# Reshaping a minibinder against a glutaredoxin

The starting design is a helical minibinder of 79 residues. It lays its first two helices against a glutaredoxin from Vibrionaceae, covering a strand, nearby loops and part of a helix.

Target: MKRITLYMGPRCPHCEAAKAYLDKKGLRYRVVDTATPKGKKLLAATGSRGVPVICIGDTTLRGFSPKAVEKALKGE

Starting design: SMTFKEMIDYLLDHVQEVRRLADRGDPEAYEFMDDAWDKIDELEEEFKRTGDTEKAEREAQEFIEEFDRRREEVLRALS

Modelled complex:
């Protein structure tokens, strides 16, 4: 099973939508809080400047799209 | 007894339990989850590198014992 990481921050409706989608699918995932110094560094390491970012295995998704998430999961 | 894969699944499931119960911004719960995720990654990377199943299972079992104690403390603080 591919490892899933959600990078999210405050006042981010798309982050909340991504989280709700992952929860509805019953998926296990890590949340990285980009309001913290560690979270900011981890987000920067993805090459992204904003949230949400969803990493699924080796795939980095910038922004939330259910279709993109489903496609990345099917690549197993 | 559990295989390495079963031990990793156990850890992942129970980290998710804490996440579902913790408010966003609860510092102790999030510190526990960050530490657990870092250790889970370390365990899997080491197994991938060495291929040593017995060592991987021994180390994962040792971590589960510490993880369970810490998780109980965090869950108690949340209730």
């Amino acid at each position: 099973m591919k490892r899933i990481t959600l990078y999210m921050g405050p006042r981010c409706p798309h982050c909340e939508a991504a989280k709700a989608y992952l929860d509805k699918k019953g998926l296990r995932y890590r949340v990285v809080d980009t309001a913290t110094p560690k979270g900011k560094k981890l987000l920067a390491a993805t090459g992204s400047r904003g949230v949400p970012v969803i990493c699924i295995g080796d795939t980095t998704l910038r922004g939330f799209s259910p279709k993109a998430v489903e496609k990345a999961l099917k690549g197993e | 007894s559990m295989t390495f894969k079963e031990m990793i699944d156990y850890l992942l499931d129970h980290v998710q339990e804490v996440r579902r119960l913790a408010d966003r911004g609860d510092p102790e719960a999030y510190e526990f989850m960050d530490d657990a995720w870092d250790k889970i990654d370390e365990l899997e990377e080491e197994f991938k590198r060495t291929g040593d199943t017995e060592k991987a299972e021994r180390e994962a079992q040792e971590f589960i014992e510490e993880f369970d104690r810490r998780r109980e403390e965090v869950l108690r603080a949340l209730s």

All structures and outcomes here are computed predictions, with no experiment behind them.

Much of the interface pairs binder acids with target bases. The binder's D9 and D13 form salt bridges with target R28, D34 and D38 with target R30, and D41 and E44 with target R3. D38 also reaches target K38. Among these charges, the binder's L12 and Q16 rest on target R28, W37 lies across target R3, Y29 and R30, and R19 meets target D23 and Y29.

Each step applies one or two swaps to the running best. Residues belong to the binder unless marked as the target's.

## Step 1: R24A and D34R

Problem: What happens if loop residue R24 shrinks to alanine and D34 in helix 2 reverses its charge?

Solution: The pair is a large predicted loss, with no reliable placement on the target. R24 only grazed target M8 and E16, while D34 paired with target R30. An arginine facing that arginine could repel it, though neither swap is tested alone.

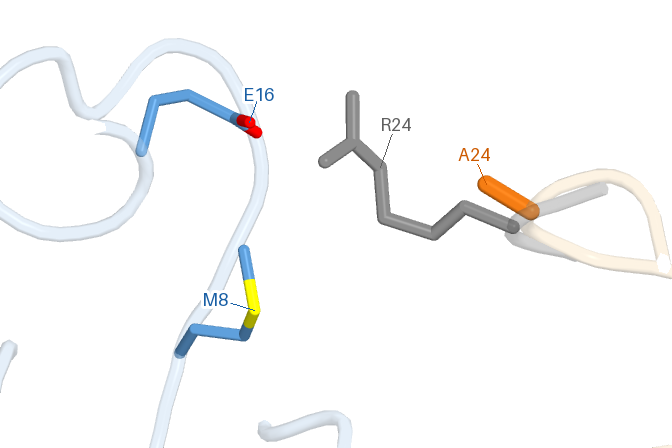
R24A, laid onto the earlier pose, with the old side chain gray, the new one orange and target M8 and E16 blue. Here and below, any dashes link polar atoms that lie close in one sampled model; a bond that most other predictions lack is treated as absent in the text.

## Step 2: R19L and P27K

Problem: How do leucine at 19 in helix 1 and lysine at 27 in helix 2 fare?

Solution: They are computed to be favorable, and both enter the running best. R19 bonded to target D23 and Y29 but sat near the positive target K19. Leucine instead nestles against target K19, Y29 and V31, plausibly trading repulsion for nonpolar contact. Position 27 makes no lasting contact either way, although removing proline may steady its helix.

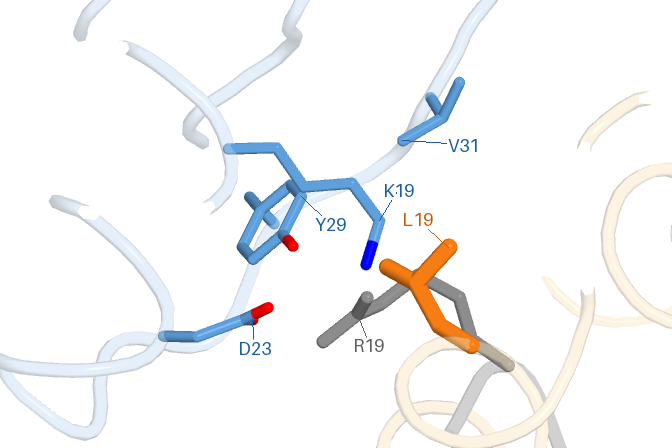
R19L among target K19, D23, Y29 and V31.

## Step 3: L19W

Problem: What does the larger tryptophan do at 19?

Solution: Predicted binding is about unchanged, so leucine stays. Tryptophan touches the same three target residues and adds a hydrogen bond to target Y29. However, W37 loses target V31, so the changes may cancel.

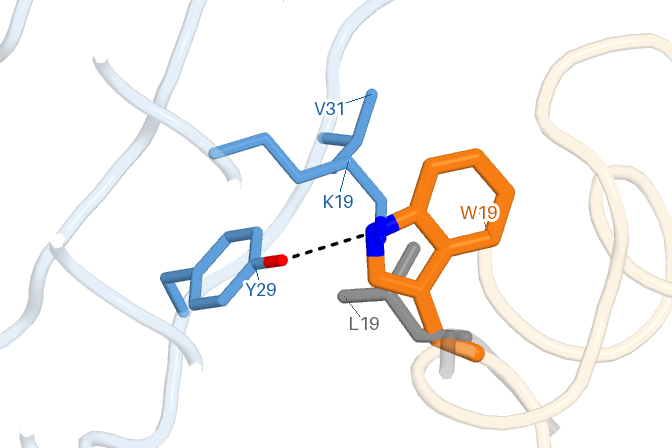
L19W beside target K19, Y29 and V31.

## Step 4: D13E and Y30E

Problem: What follows from glutamates at 13 in helix 1 and 30 in helix 2?

Solution: The variant is a far poorer predicted binder and has no dependable pose. D13 paired with target R28, and Y30 leaned on target V31. Lengthening the first may disturb its geometry, while a charge at the second seems ill suited to valine.

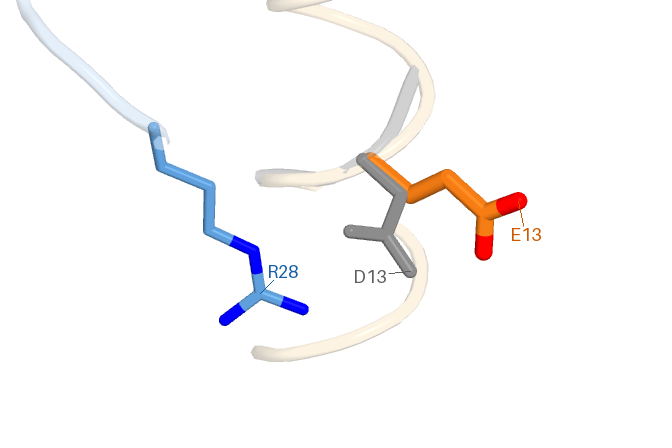
D13E, laid onto the earlier pose, near target R28.

## Step 5: L19W and E44F

Problem: What if tryptophan at 19 comes with phenylalanine at 44 in helix 2?

Solution: This is a predicted loss. W19 repeats its earlier contacts, but F44 gives up the salt bridge to target R3 and finds no replacement. Since L19W alone was neutral in this same design, E44F is the likelier cause.

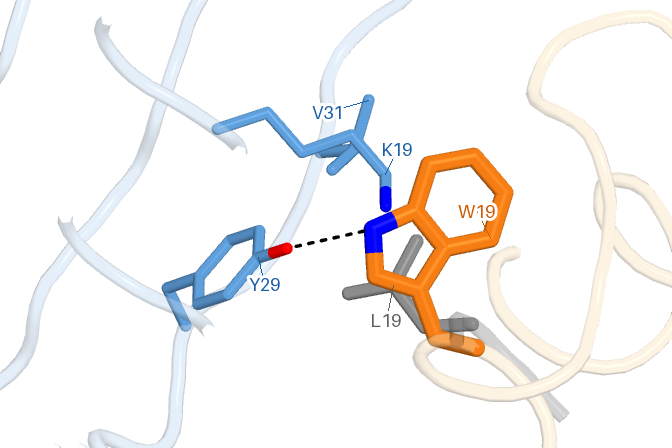
L19W with target K19, Y29 and V31.

## Step 6: R24K and D34S

Problem: How does the design respond to lysine at 24 and serine at 34?

Solution: It is expected to be a weaker binder. Lysine keeps the salt bridge that R24 makes with target D33 in the running best, while shifting from target P10 toward target M8. Serine loses the bridges to target R30 and K38, which may be the greater cost.

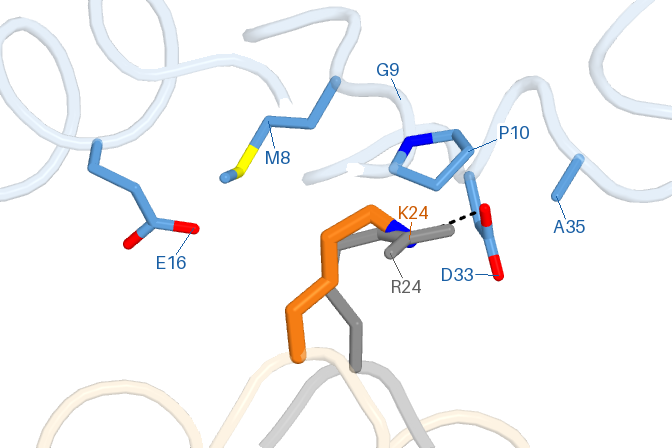
R24K near target M8, G9, P10 and D33.

## Step 7: Q16L and D41Q

Problem: What comes of leucine at 16 in helix 1 and glutamine at 41 in helix 2?

Solution: The pair is computed to be strongly unfavorable, leaving the pose uncertain. Leucine's side chain cannot reproduce Q16's hydrogen bond to the backbone of target Y29. Glutamine lacks the charge D41 offered target R3. Either could matter.

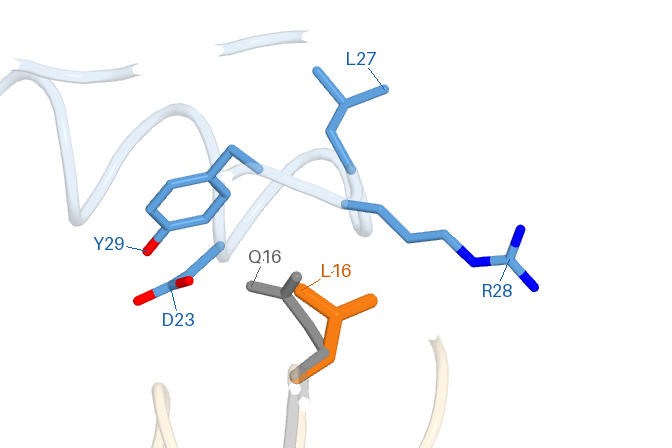
Q16L, laid onto the earlier pose, by target D23, L27, R28 and Y29.

## Step 8: E44Y

Problem: What does tyrosine at 44 do by itself?

Solution: It brings a large predicted loss, and no convincing pose emerges. A neutral ring cannot form the salt bridge to target R3. Together with step 5, this suggests that an acid suits the position better than an aromatic.

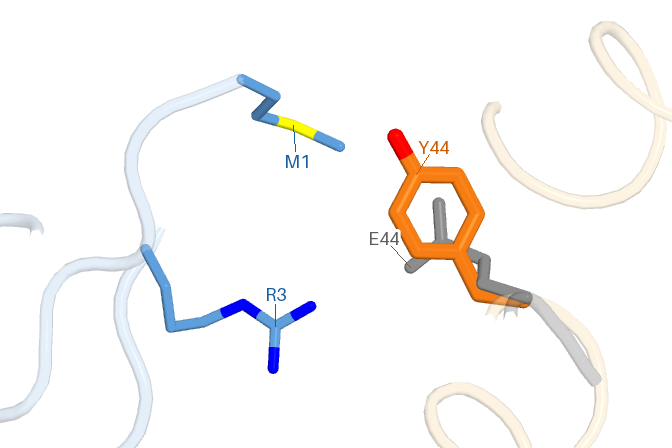
E44Y, laid onto the earlier pose, near target M1 and R3.

## Step 9: Q16I and R24V

Problem: How do branched nonpolar side chains fare at 16 and 24?

Solution: They make a much poorer predicted binder. Isoleucine still touches target R28 and Y29 but loses the backbone hydrogen bond. Valine reaches only target M8, giving up target G9, P10 and D33. Each swap removes a polar link, so their effects cannot be separated.

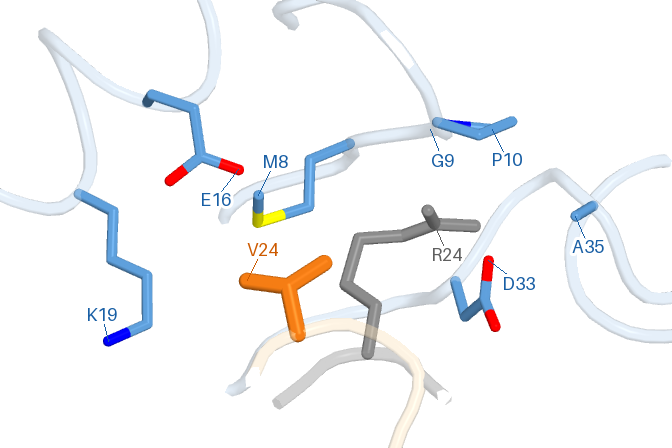
R24V near target M8, G9, P10 and D33.

## Step 10: L12W and R20H

Problem: What if helix 1 takes tryptophan at 12 and histidine at 20?

Solution: Binding is expected to be far weaker. L12 lay against target M1 and R28, whereas W12 meets target R3 and R30 in a shifted pose. L19 loses target K19 and V31, and H20 has no stable partner. The bulk at 12 may push the binder out of register.

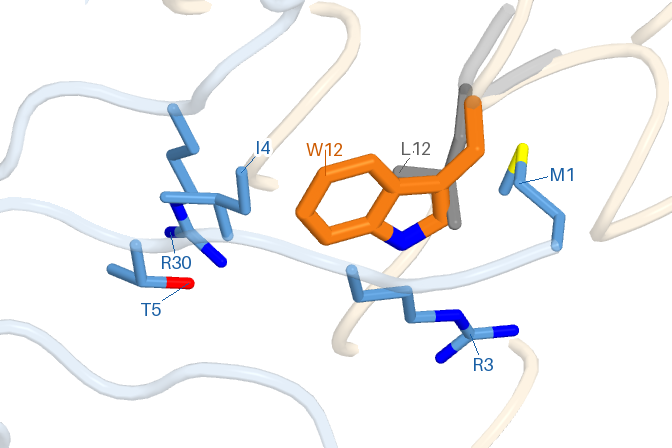
L12W, with the old binder laid onto the new pose, near target M1, R3 and R30.

## Step 11: R24F

Problem: What does phenylalanine do at loop position 24?

Solution: It gives a predicted gain and joins the running best. The salt bridge goes, but the ring spreads over target M8, G9, P10 and D33. A broad, flat face seems to suit this patch of backbone and proline better than a flexible charged chain.

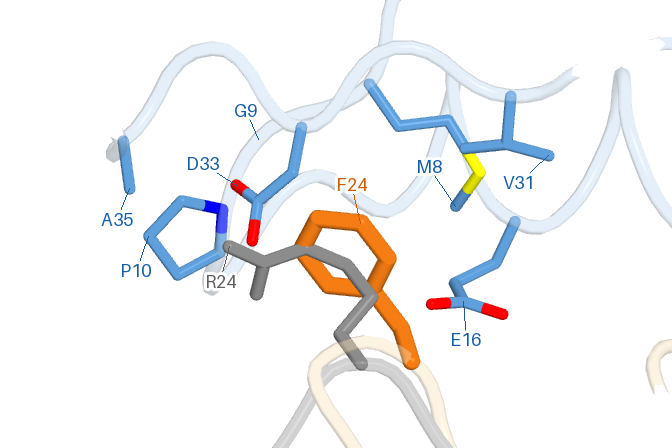
R24F against target M8, G9, P10 and D33.

## Step 12: L19F and R20Q

Problem: How do phenylalanine at 19 and glutamine at 20 work together?

Solution: They are computed to be highly unfavorable. F19 touches target K19, Y29 and V31, and Q20 hydrogen bonds to target K19 and D23. Elsewhere, Q16 loses its packing against target Y29, but the contacts do not clearly explain so large a drop.

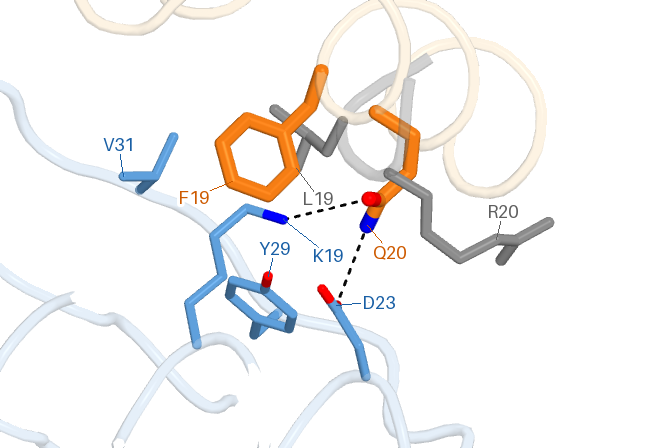
L19F and R20Q with target K19, D23, Y29 and V31.

## Step 13: V15A and R20Y

Problem: What about alanine at 15 and tyrosine at 20, both in helix 1?

Solution: This is a better predicted binder and becomes the running best. Tyrosine rests on target D23, as arginine did, and position 15 stays off the interface. L19 regains packing against target K19, D34 its bridge to target K38, and W37 its contact with target V31. The binder may seat better, though neither swap can claim the credit alone.

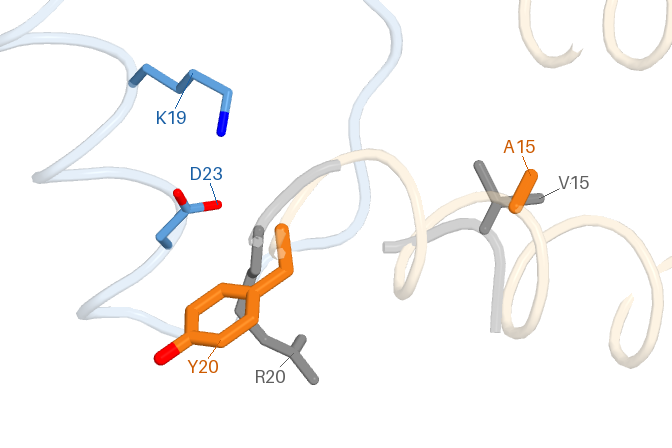
R20Y and V15A, with target K19 and D23.

## Step 14: L12E and L19D

Problem: What happens when the leucines at 12 and 19 become acids?

Solution: A large predicted loss follows. E12 gains a salt bridge to target R28, and D19 gains one to target K19. Yet D19 also sits near the negative target D23 and abandons target Y29 and V31. Repulsion and lost packing probably outweigh the new pairs.

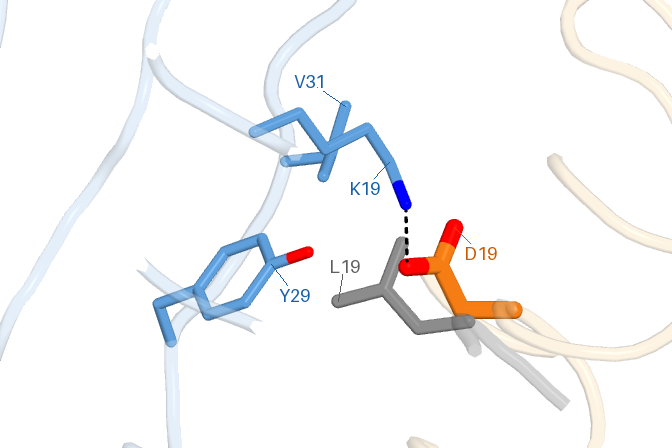
L19D by target K19, Y29 and V31.

## Step 15: D13Q and F24I

Problem: How do glutamine at 13 and isoleucine at 24 compare with the running best?

Solution: The variant is expected to bind much more weakly, and its placement is unreliable. Glutamine removes the charge facing target R28, while isoleucine removes the ring covering target M8, G9 and P10. Both may contribute.

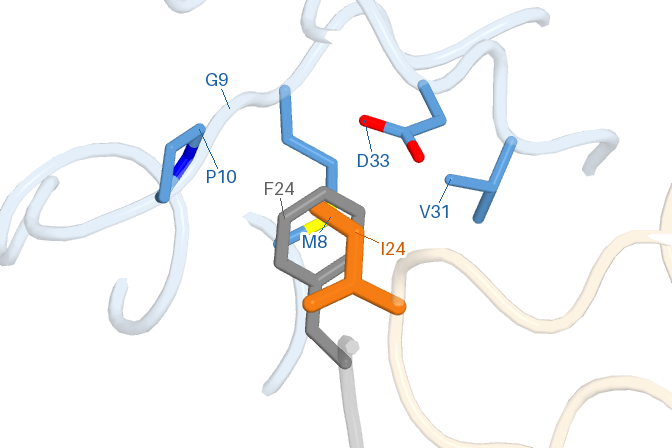
F24I near target M8, G9, P10, V31 and D33.

## Step 16: D13E

Problem: What does one extra carbon in the acid at 13 do alone?

Solution: It is computed to be strongly unfavorable. The salt bridge to target R28 persists, and E44 even regains one to target R3. The contacts leave this unexplained, but keeping the charge is evidently not enough.

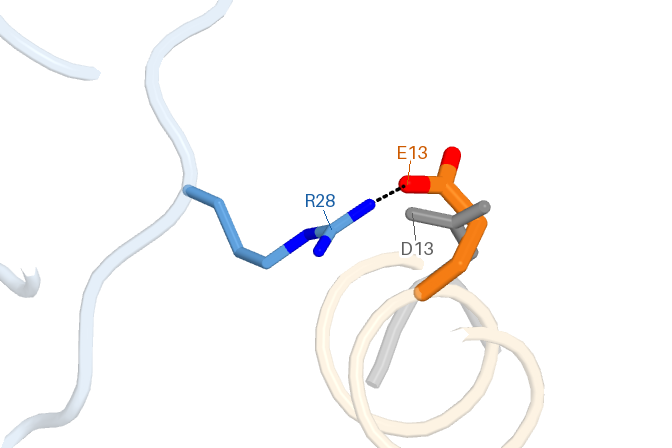
D13E facing target R28.

## Step 17: W37Y and R71K

Problem: What results from tyrosine at 37 in helix 2 and lysine at 71 in helix 3?

Solution: The design is a far poorer predicted binder. Tyrosine keeps target R30 but misses target V31, and D34 loses target K38. Position 71 has no lasting target contact, so the smaller ring is the likelier cause, though it is not isolated.

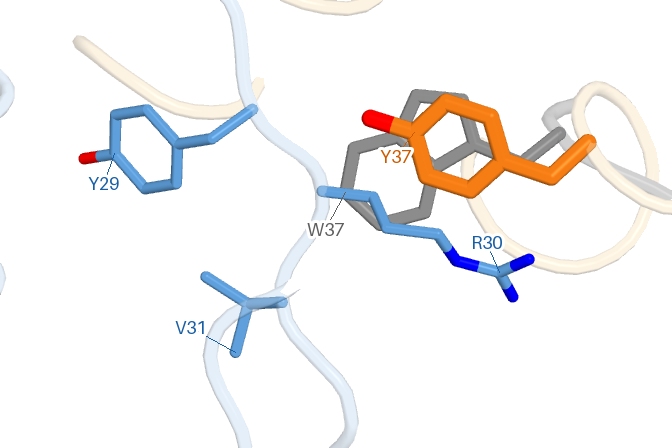
W37Y beside target Y29, R30 and V31.

## Step 18: L19W

Problem: How does tryptophan at 19 fare with A15, Y20 and F24 in place?

Solution: Here it is a large predicted loss. As in step 3, it keeps leucine's partners and adds a hydrogen bond to target Y29, while W37 loses target V31. These similar contacts do not account for the different outcome. Perhaps the new neighbors leave less room to adjust.

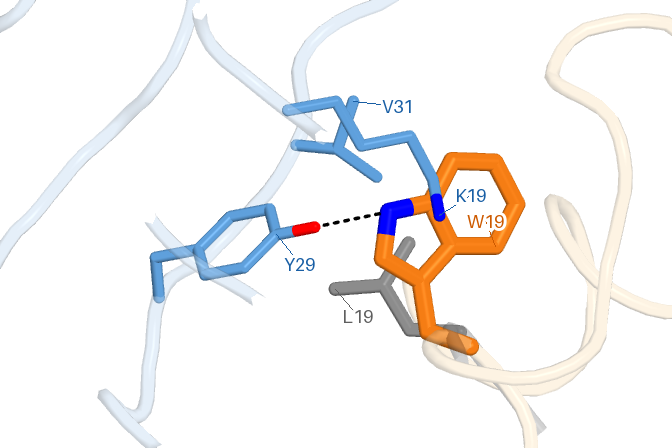
L19W among target K19, Y29 and V31.

## Step 19: Y20W and D41N

Problem: What if 20 becomes tryptophan and 41 becomes asparagine?

Solution: Much weaker binding is predicted, with no trustworthy pose. D41 bridged target R3 and R30, which a neutral amide cannot do by charge. The larger ring may also fit poorly where Y20 met target D23.

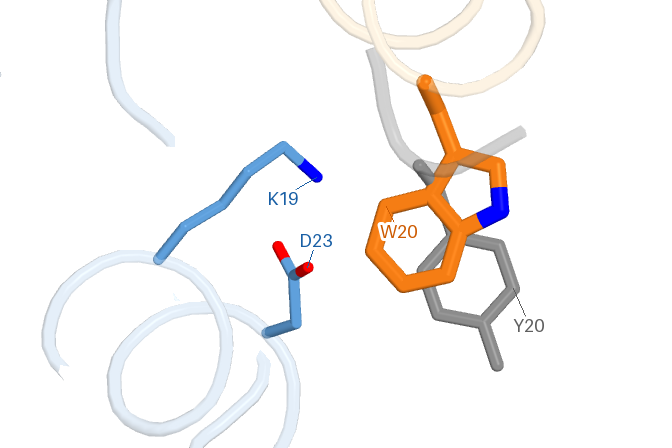
Y20W, laid onto the earlier design's pose or shown beside it, near target K19 and D23.

## The overall best

The design from step 13 finishes on top. It carries V15A, R19L, R20Y, R24F and P27K, and is a far better predicted binder than the start, with a confidently modelled interface.

Final design: SMTFKEMIDYLLDHAQEVLYLADFGDKEAYEFMDDAWDKIDELEEEFKRTGDTEKAEREAQEFIEEFDRRREEVLRALS

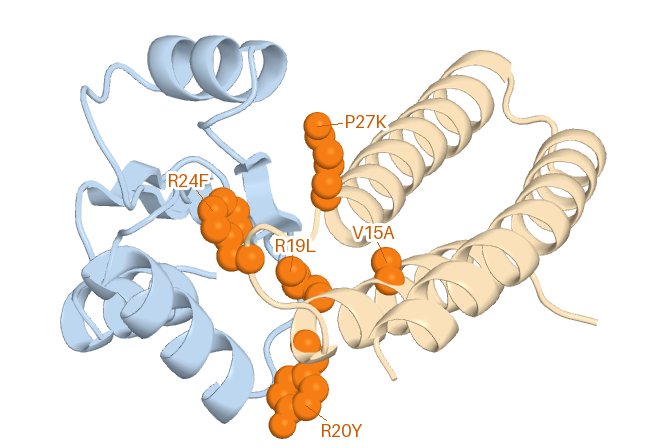
The final complex, with the target pale blue, the binder pale orange and side chains that differ from the start as orange spheres.

## What this target wants

The predictions favor acids facing the target's basic residues: D9 and D13 at target R28, D34 and D38 at target K38, and D41 between target R3 and R30. Position 13 prefers aspartate to glutamate. E44 is worth keeping over an aromatic, although its bridge is absent from the final pose.

Beside those charges, they favor fitted packing: leucine at 19 against target K19, Y29 and V31, and phenylalanine at 24 over target M8, G9 and P10. Evidence from paired swaps also supports L12, Y20, Y30 and W37, along with Q16 for its hydrogen bond to the target backbone.

They argue against neutralizing or reversing the interface acids, placing a charge or a large ring at 19, and making 16 nonpolar. An added salt bridge or hydrogen bond does not guarantee a predicted gain, and a swap tolerated in one design needs checking again once its neighbors change.